Q: A phenylalanine on a helix lies amid this site on ribonuclease P/MRP protein subunit POP5, from Puccinia graminis f. sp. tritici. The binder is an 85-residue minibinder.

Target: MVRFKNRYLLIQLIYGPHESSTIGSNHQSGPSGTKQVNEKSLIDLIRQSIQLNFGDLGAGEAGADLTVKYYSPTTSNLILRCKRDQVTKVRASLLFINQINPQTPVIFNGIHVSGTIRKTQSFLIEFDRQQILSFD

Starting binder: MSKKKREELLYRIFKEEIETLKALREEIREIIKKSKDEKESEKIKENFIKRFEKHIKIVKEFVGDPEEFESIFKDFEELIEELIR

Predicted starting complex, target first:
């Protein structure tokens, strides 16, 4: 139905402490195995998770309108857009993504859900500010 | 971030995962019920169980002291049993 509204999900990727300890470089933006992480690989991974949780028909409905609106490899913040009536499938499926690749465990930490991209961006700015202050 | 602060953050994240699943549980049950036949419904339930068990194993790799997270692991087990009932 053309009247359905979108929802925006703010997510932080958190990587495990054991990733790539065998490579001797200090990578502050993330583990070395995450250089292949981009919007396309993320959307594919999320669609696969929806299929695993809710089957082929459920994945078709949720995945068709699923879009990455923002991804920063530096902060590991991600904003997804999906249809309002698909939010539950998407949120539940993000929880069960456990690795970004076979050697790199990950948690998709759902931070915020809003009805507009503007509200989501505002929340992200404040969330990032609080994270910086907590490091000091 | 200190190791202690990271462990406290992870504890809060995993507690929030439990609360998220609790808040969504009725909708998740309805989605599972909407599958067209019992074979598909059972496959979806089996996938939830397998993915949940893998999630617990991954959480144990993330944390330095799994014993401090034992109550979280029990809460996850109870919740997934409730979701597929």
């Amino acid at each position: 139905m053309v009247r359905f509204k979108n929802r925006y999900l703010l997510i932080q990727l958190i990587y495990g402490p054991h990733e790539s300890s065998t490579i001797g470089s200090n990578h502050q933006s993330g583990p070395s195995g995450t250089k292949q992480v981009n919007e396309k690989s993320l959307i594919d991974l999320i669609r696969q998770s929806i299929q695993l949780n809710f089957g082929d028909l459920g994945a078709g409905e949720a995945g068709a309108d699923l879009t990455v609106k923002y991804y920063s490899p530096t902060t590991s913040n991600l904003i997804l857009r999906c249809k309002r009536d698909q939010v539950t499938k998407v949120r539940a499926s993000l929880l069960f993504i456990n690795q970004i690749n076979p050697q790199t465990p990950v948690i998709f930490n759902g931070i915020h859900v809003s009805g507009t991209i503007r509200k989501t961006q505002s929340f992200l700015i404040e969330f990032d500010r609080q994270q910086i202050l907590s490091f000091d | 971030m200190s190791k202690k602060k990271r462990e406290e953050l992870l504890y809060r994240i995993f507690k929030e995962e439990i609360e998220t699943l609790k808040a969504l549980r009725e909708e998740i049950r309805e989605i599972i019920k909407k599958s067209k036949d019992e074979k598909e419904s059972e496959k979806i339930k089996e996938n939830f169980i397998k993915r949940f068990e893998k999630h617990i194993k991954i959480v144990k790799e993330f944390v330095g002291d799994p014993e401090e997270f034992e109550s979280i692991f029990k809460d996850f087990e109870e919740l997934i049993e409730e979701l597929i009932r």

How do they meet?

A: That residue, the target's Phe96, touches the binder's second helix, while neighboring Leu95 touches the first. The interface extends to the target's strand residues Ile14, Ile107 and Asn109 and adjoining loops. All structures and outcomes here are model predictions, plausible but unverified. Each design is compared with the baseline, the best so far, and only improvements carry forward.

Q: What does R51Y do in the binder's second helix?

A: Predicted binding is reduced. Arg51 hydrogen-bonds to the target's Ser49, Asn53 and Phe96 backbone. Tyrosine rests against Leu52 and Phe96 but makes none of those bonds, suggesting that packing cannot replace arginine's polar reach.

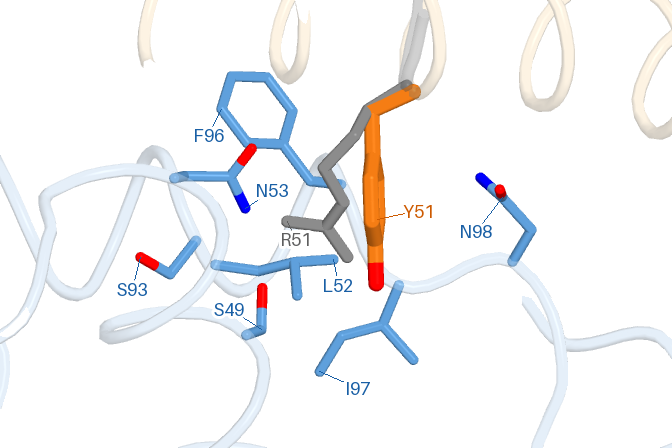
R51Y near target Ser49, Asn53 and Phe96, with the old side chain gray, the new orange and target residues blue. The close-ups each come from a single predicted structure, whose polar contacts are dashed; the text counts only contacts that most of the models share.

Q: And E27N, in the first helix?

A: It reduces predicted binding. Glu27 packs against and hydrogen-bonds to the target's Thr88, which the shorter asparagine only grazes. Binder Arg6 also loses its bond to the target's Tyr15 backbone, so the cost may be partly indirect.

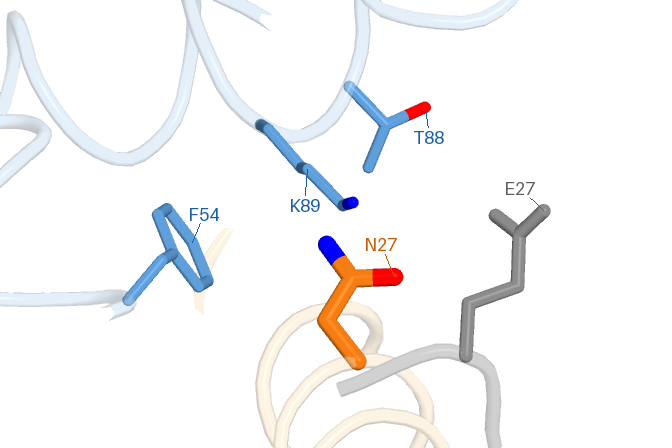
E27N near target Thr88 and Lys89, with the old binder superimposed on the new pose.

Q: What about I13P?

A: Predicted binding is greatly reduced. Ile13 lies against the target's Ile14 and Asn109, but with proline the binder has no reliable placement. Proline lacks a backbone amide hydrogen and probably disrupts the first helix.

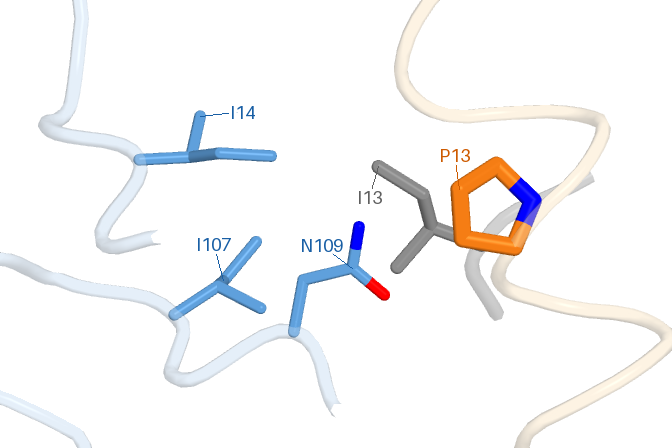
I13P near target Ile14, Ile107 and Asn109, with the variant superimposed on the earlier pose.

Q: How does R51W fare?

A: This too reduces predicted binding. Tryptophan contacts the target's Leu95 and Phe96 and bonds to the Leu95 backbone, but gives up arginine's links to Ser49 and Asn53. Both aromatics apparently leave that polar patch unsatisfied.

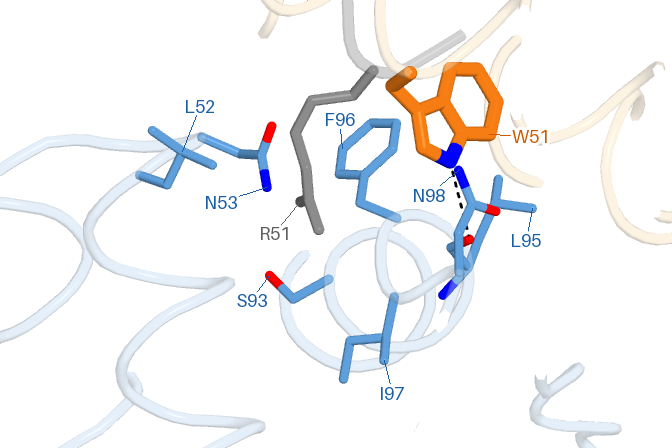
R51W near target Asn53, Leu95 and Phe96.

Q: A turn further along, what does H55Y do?

A: Predicted binding drops. His55 hydrogen-bonds to the target's Asn98, whereas tyrosine packs against Leu95 and Phe96 instead. The lost bond seems to matter more than the added nonpolar contact.

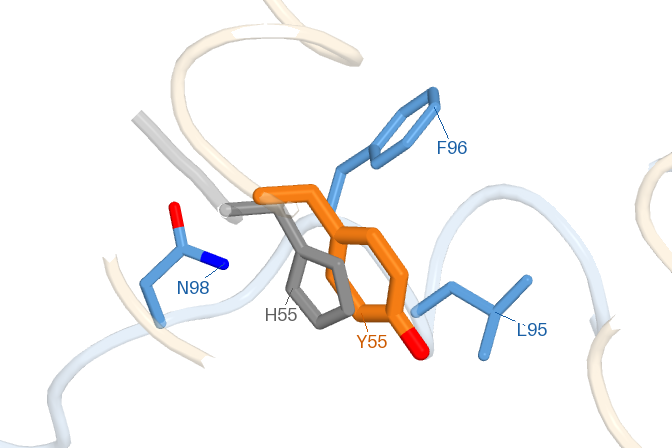
H55Y near target Leu95, Phe96 and Asn98.

Q: What happens with T20V, in the first helix?

A: Predicted binding is improved, making this the baseline. Thr20 only brushes the target's Arg91, while valine settles against Arg91 and Ala92. Replacing a hydroxyl with a methyl likely suits this nonpolar spot. Binder Glu16 also gains a salt bridge to Arg91, although the hydrogen bonds from binder Arg6 and Glu27 disappear.

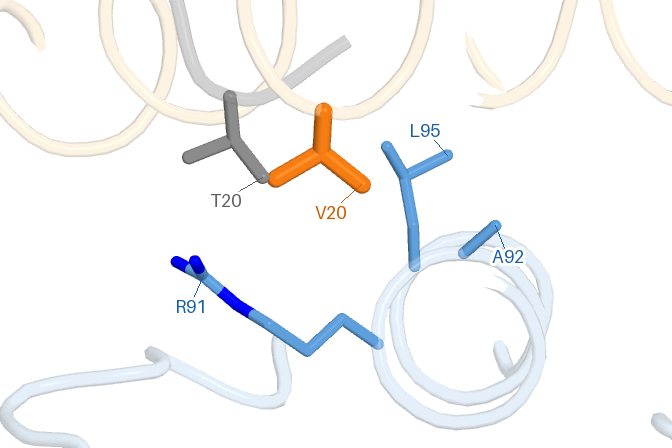
T20V near target Arg91, Ala92 and Leu95.

Q: And L9D?

A: Predicted binding is essentially unchanged. Leu9 only skims the target's Ile14 and Asn109, and aspartate makes no lasting contact, so there seems little to lose in this baseline.

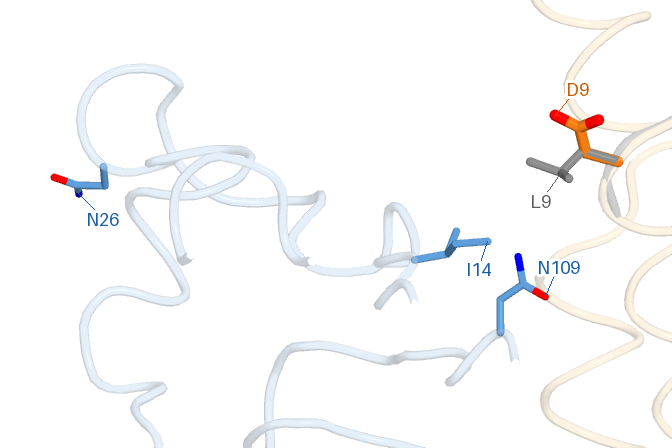
L9D near target Ile14 and Asn109.

Q: What does F48G do in the second helix?

A: It sharply reduces predicted binding. Phe48 packs against the target's Asn53 and Phe54, and glycine leaves that surface uncovered. Binder Asn47 and Arg51 also lose bonds to the target's backbone. Glycine's flexibility may additionally loosen the helix.

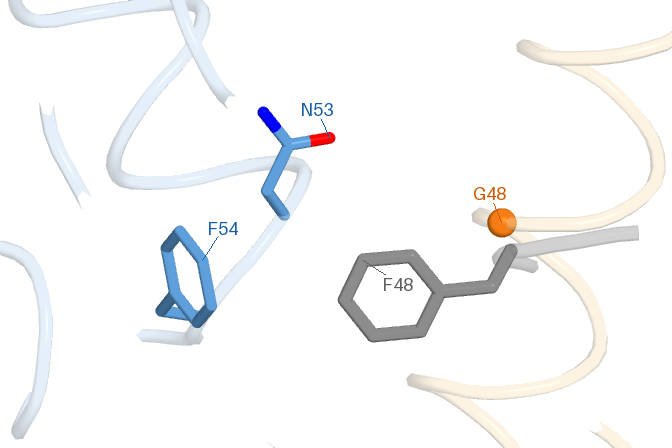
F48G near target Asn53 and Phe54.

Q: Does E17D make a difference?

A: Yes, predicted binding is reduced. Both side chains touch the target's Leu95, so the local contact does not explain it. Binder Phe48 and Phe62 lose packing elsewhere, perhaps because the shorter residue shifts the fit.

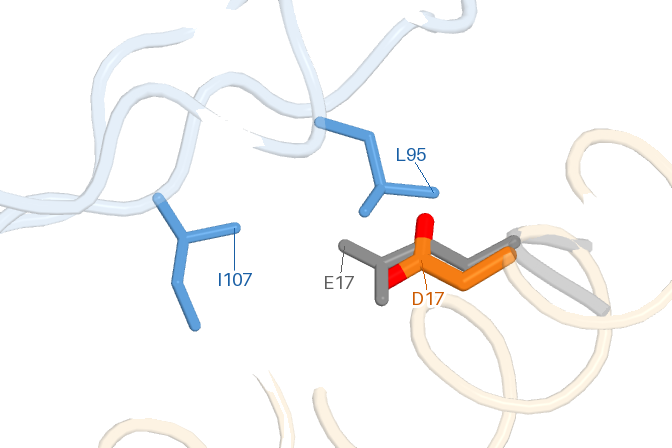
E17D near target Leu95 and Ile107.

Q: What about V20I?

A: It leaves predicted binding about the same, so valine stays. Isoleucine meets the same target residues, Arg91 and Ala92, suggesting that either branched nonpolar side chain serves.

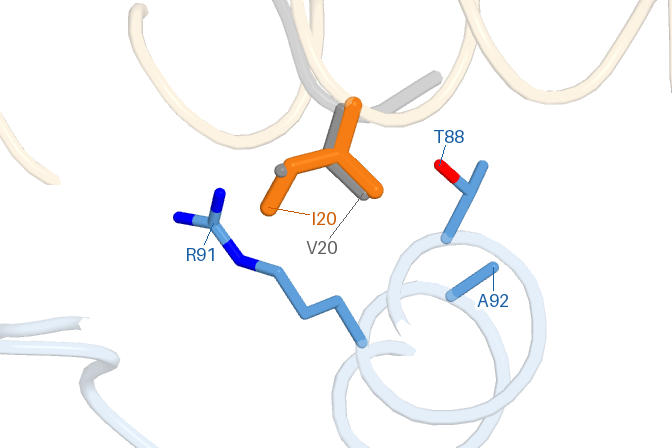
V20I near target Thr88, Arg91 and Ala92.

Q: How does E61Y fare, late in the second helix?

A: It improves predicted binding and joins T20V in the baseline. Glu61 hardly reaches the target's Pro17, whereas tyrosine packs against both Pro17 and Pro105. Aromatic rings often stack well on proline, which plausibly explains the gain.

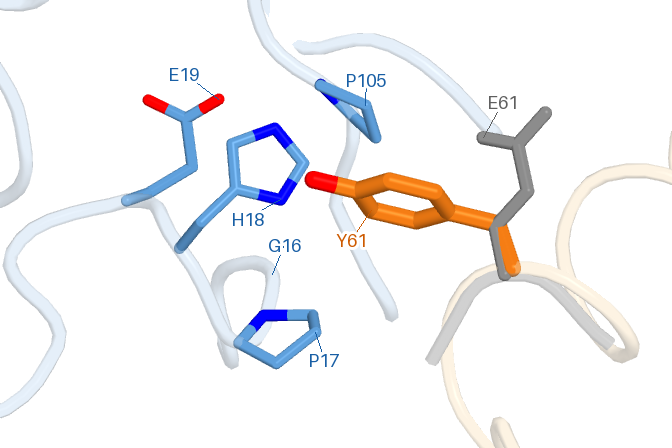
E61Y near target Pro17, His18 and Pro105.

Q: And I13T?

A: Predicted binding improves, and this mutation is kept too. Isoleucine simply packs against the target's Asn109; threonine preserves that contact and adds a hydrogen bond, apparently a better match for an amide. Binder Leu9 and Leu10 also come to rest on the target's Ile14.

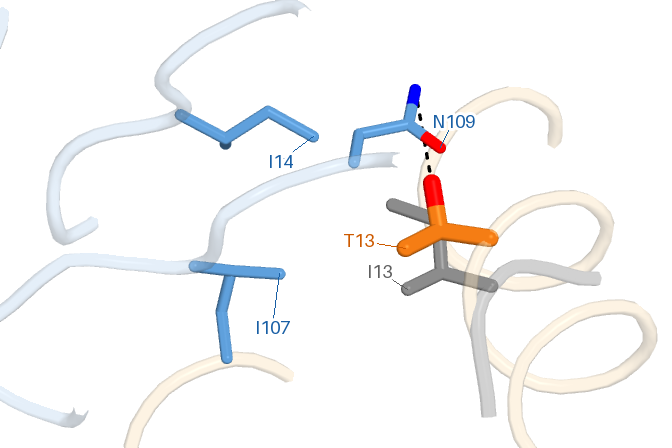
I13T near target Ile14, Ile107 and Asn109.

Q: What happens with F62M?

A: Predicted binding falls steeply. Phe62 nestles among the target's Ile14, Tyr15, Gly16, Pro105, Val106 and Ile107. Methionine keeps most of these neighbors but loses Ile14, and packing loosens elsewhere. A flexible chain probably fills this space less well than a rigid ring.

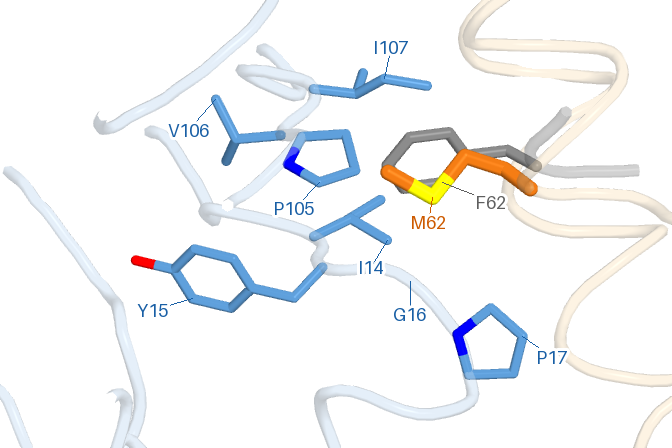
F62M near target Ile14, Tyr15, Gly16, Pro105, Val106 and Ile107.

Q: What does H55K do?

A: It greatly reduces predicted binding. In this baseline, His55 packs against the target's Leu95 and Phe96 and bonds to Asn98 and the Leu95 backbone. Lysine retains only the Leu95 interactions. Like tyrosine, it misses Asn98, suggesting that histidine's compact polar ring is what fits.

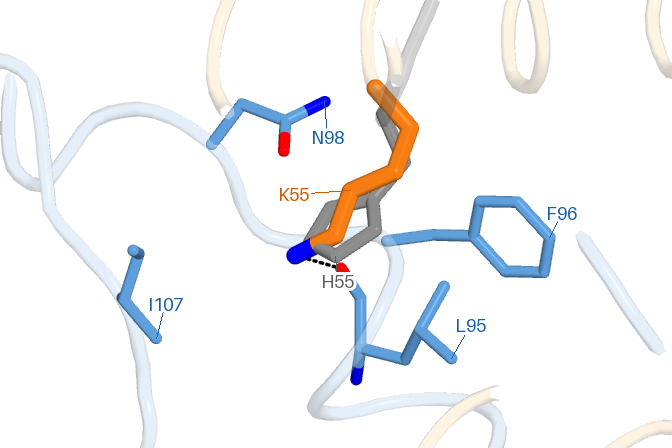
H55K near target Leu95, Phe96 and Asn98.

Q: And E16N, in the first helix?

A: Predicted binding hardly changes, and glutamate stays. Asparagine gives up the salt bridge and packing with the target's Arg91 and only grazes Gly110. The charge pair seems to contribute little, perhaps because water competes for it.

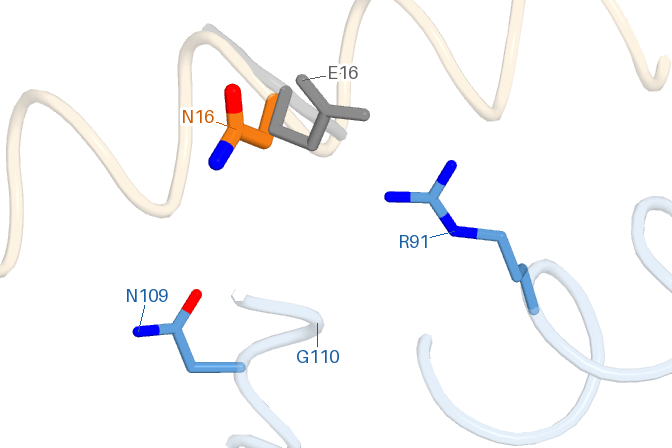
E16N near target Arg91, Asn109 and Gly110.

Q: What about A23R?

A: Predicted binding is much reduced. Alanine and arginine both make only glancing contact with the target's Thr88, and binder Val20 loses its packing on Leu95. These contacts do not account for so large a drop.

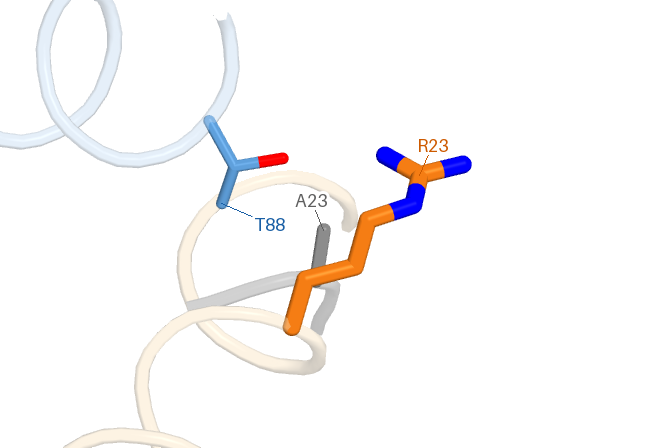
A23R near target Thr88.

Q: How does R6V fare?

A: It strongly reduces predicted binding. Arg6, which in this baseline again bonds to the target's Tyr15 backbone, gives way to a valine that touches Pro17 instead. Binder Leu24 and His55 also lose contact with Phe96. Since T20V improved predicted binding without the Tyr15 bond, the wider shift may share the blame.

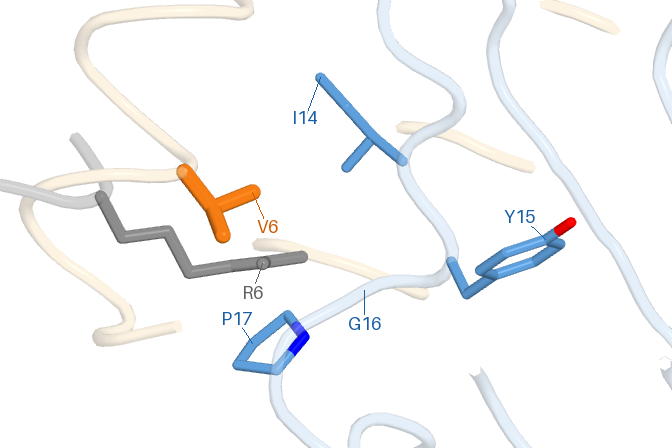
R6V near target Tyr15, Gly16 and Pro17.

Q: And F14D?

A: Predicted binding is greatly reduced. Phe14 packs against the target's Ile107, while the aspartate design has no dependable pose. A charge is probably costly on this nonpolar surface, and losing the ring may also unsettle the binder's fold.

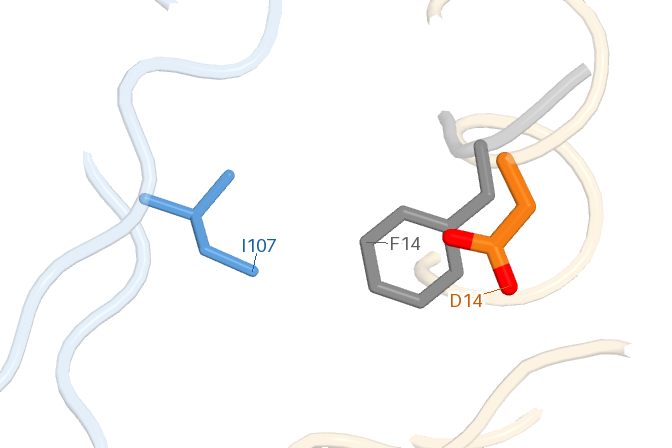
F14D near target Ile107.

Q: Which design is best overall?

A: The one combining T20V, E61Y and I13T. Its predicted binding is greatly improved over the start, and its interface is modelled with confidence.

Its sequence: MSKKKREELLYRTFKEEIEVLKALREEIREIIKKSKDEKESEKIKENFIKRFEKHIKIVKYFVGDPEEFESIFKDFEELIEELIR

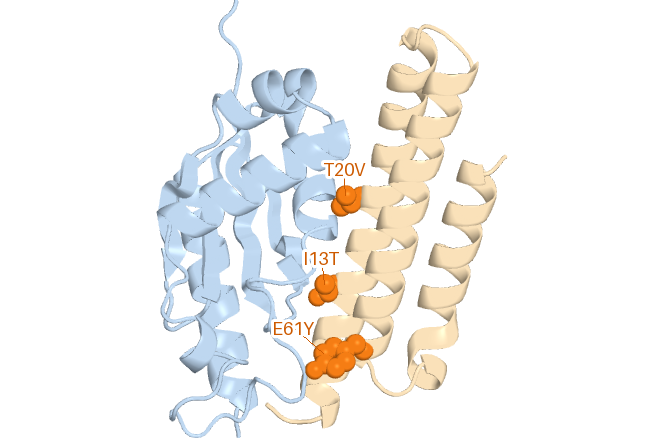
The final complex, with the target pale blue, the binder pale orange and side chains that differ from the start as orange spheres.

Q: What does this target want from a binder?

A: The predictions favor phenylalanine at binder positions 14, 48 and 62, covering the target's Ile107, its Asn53 and Phe54, and the hollow between Ile14 and Pro105. They favor valine or isoleucine at 20, against Arg91 and Ala92, and tyrosine at 61, against the loop prolines.

Polar partners matter too: binder Thr13 for the target's Asn109, Arg51 for Asn53, His55 for Asn98, and Arg6 for the Tyr15 backbone. Glutamate is preferred to the shorter residues tried at 17 and 27, while 9 and 16 tolerated the changes tried.

The predictions argue against proline at 13, aspartate at 14, arginine at 23, glycine at 48 and methionine at 62, and against trading the hydrogen bonds at 51 and 55 for larger aromatic rings.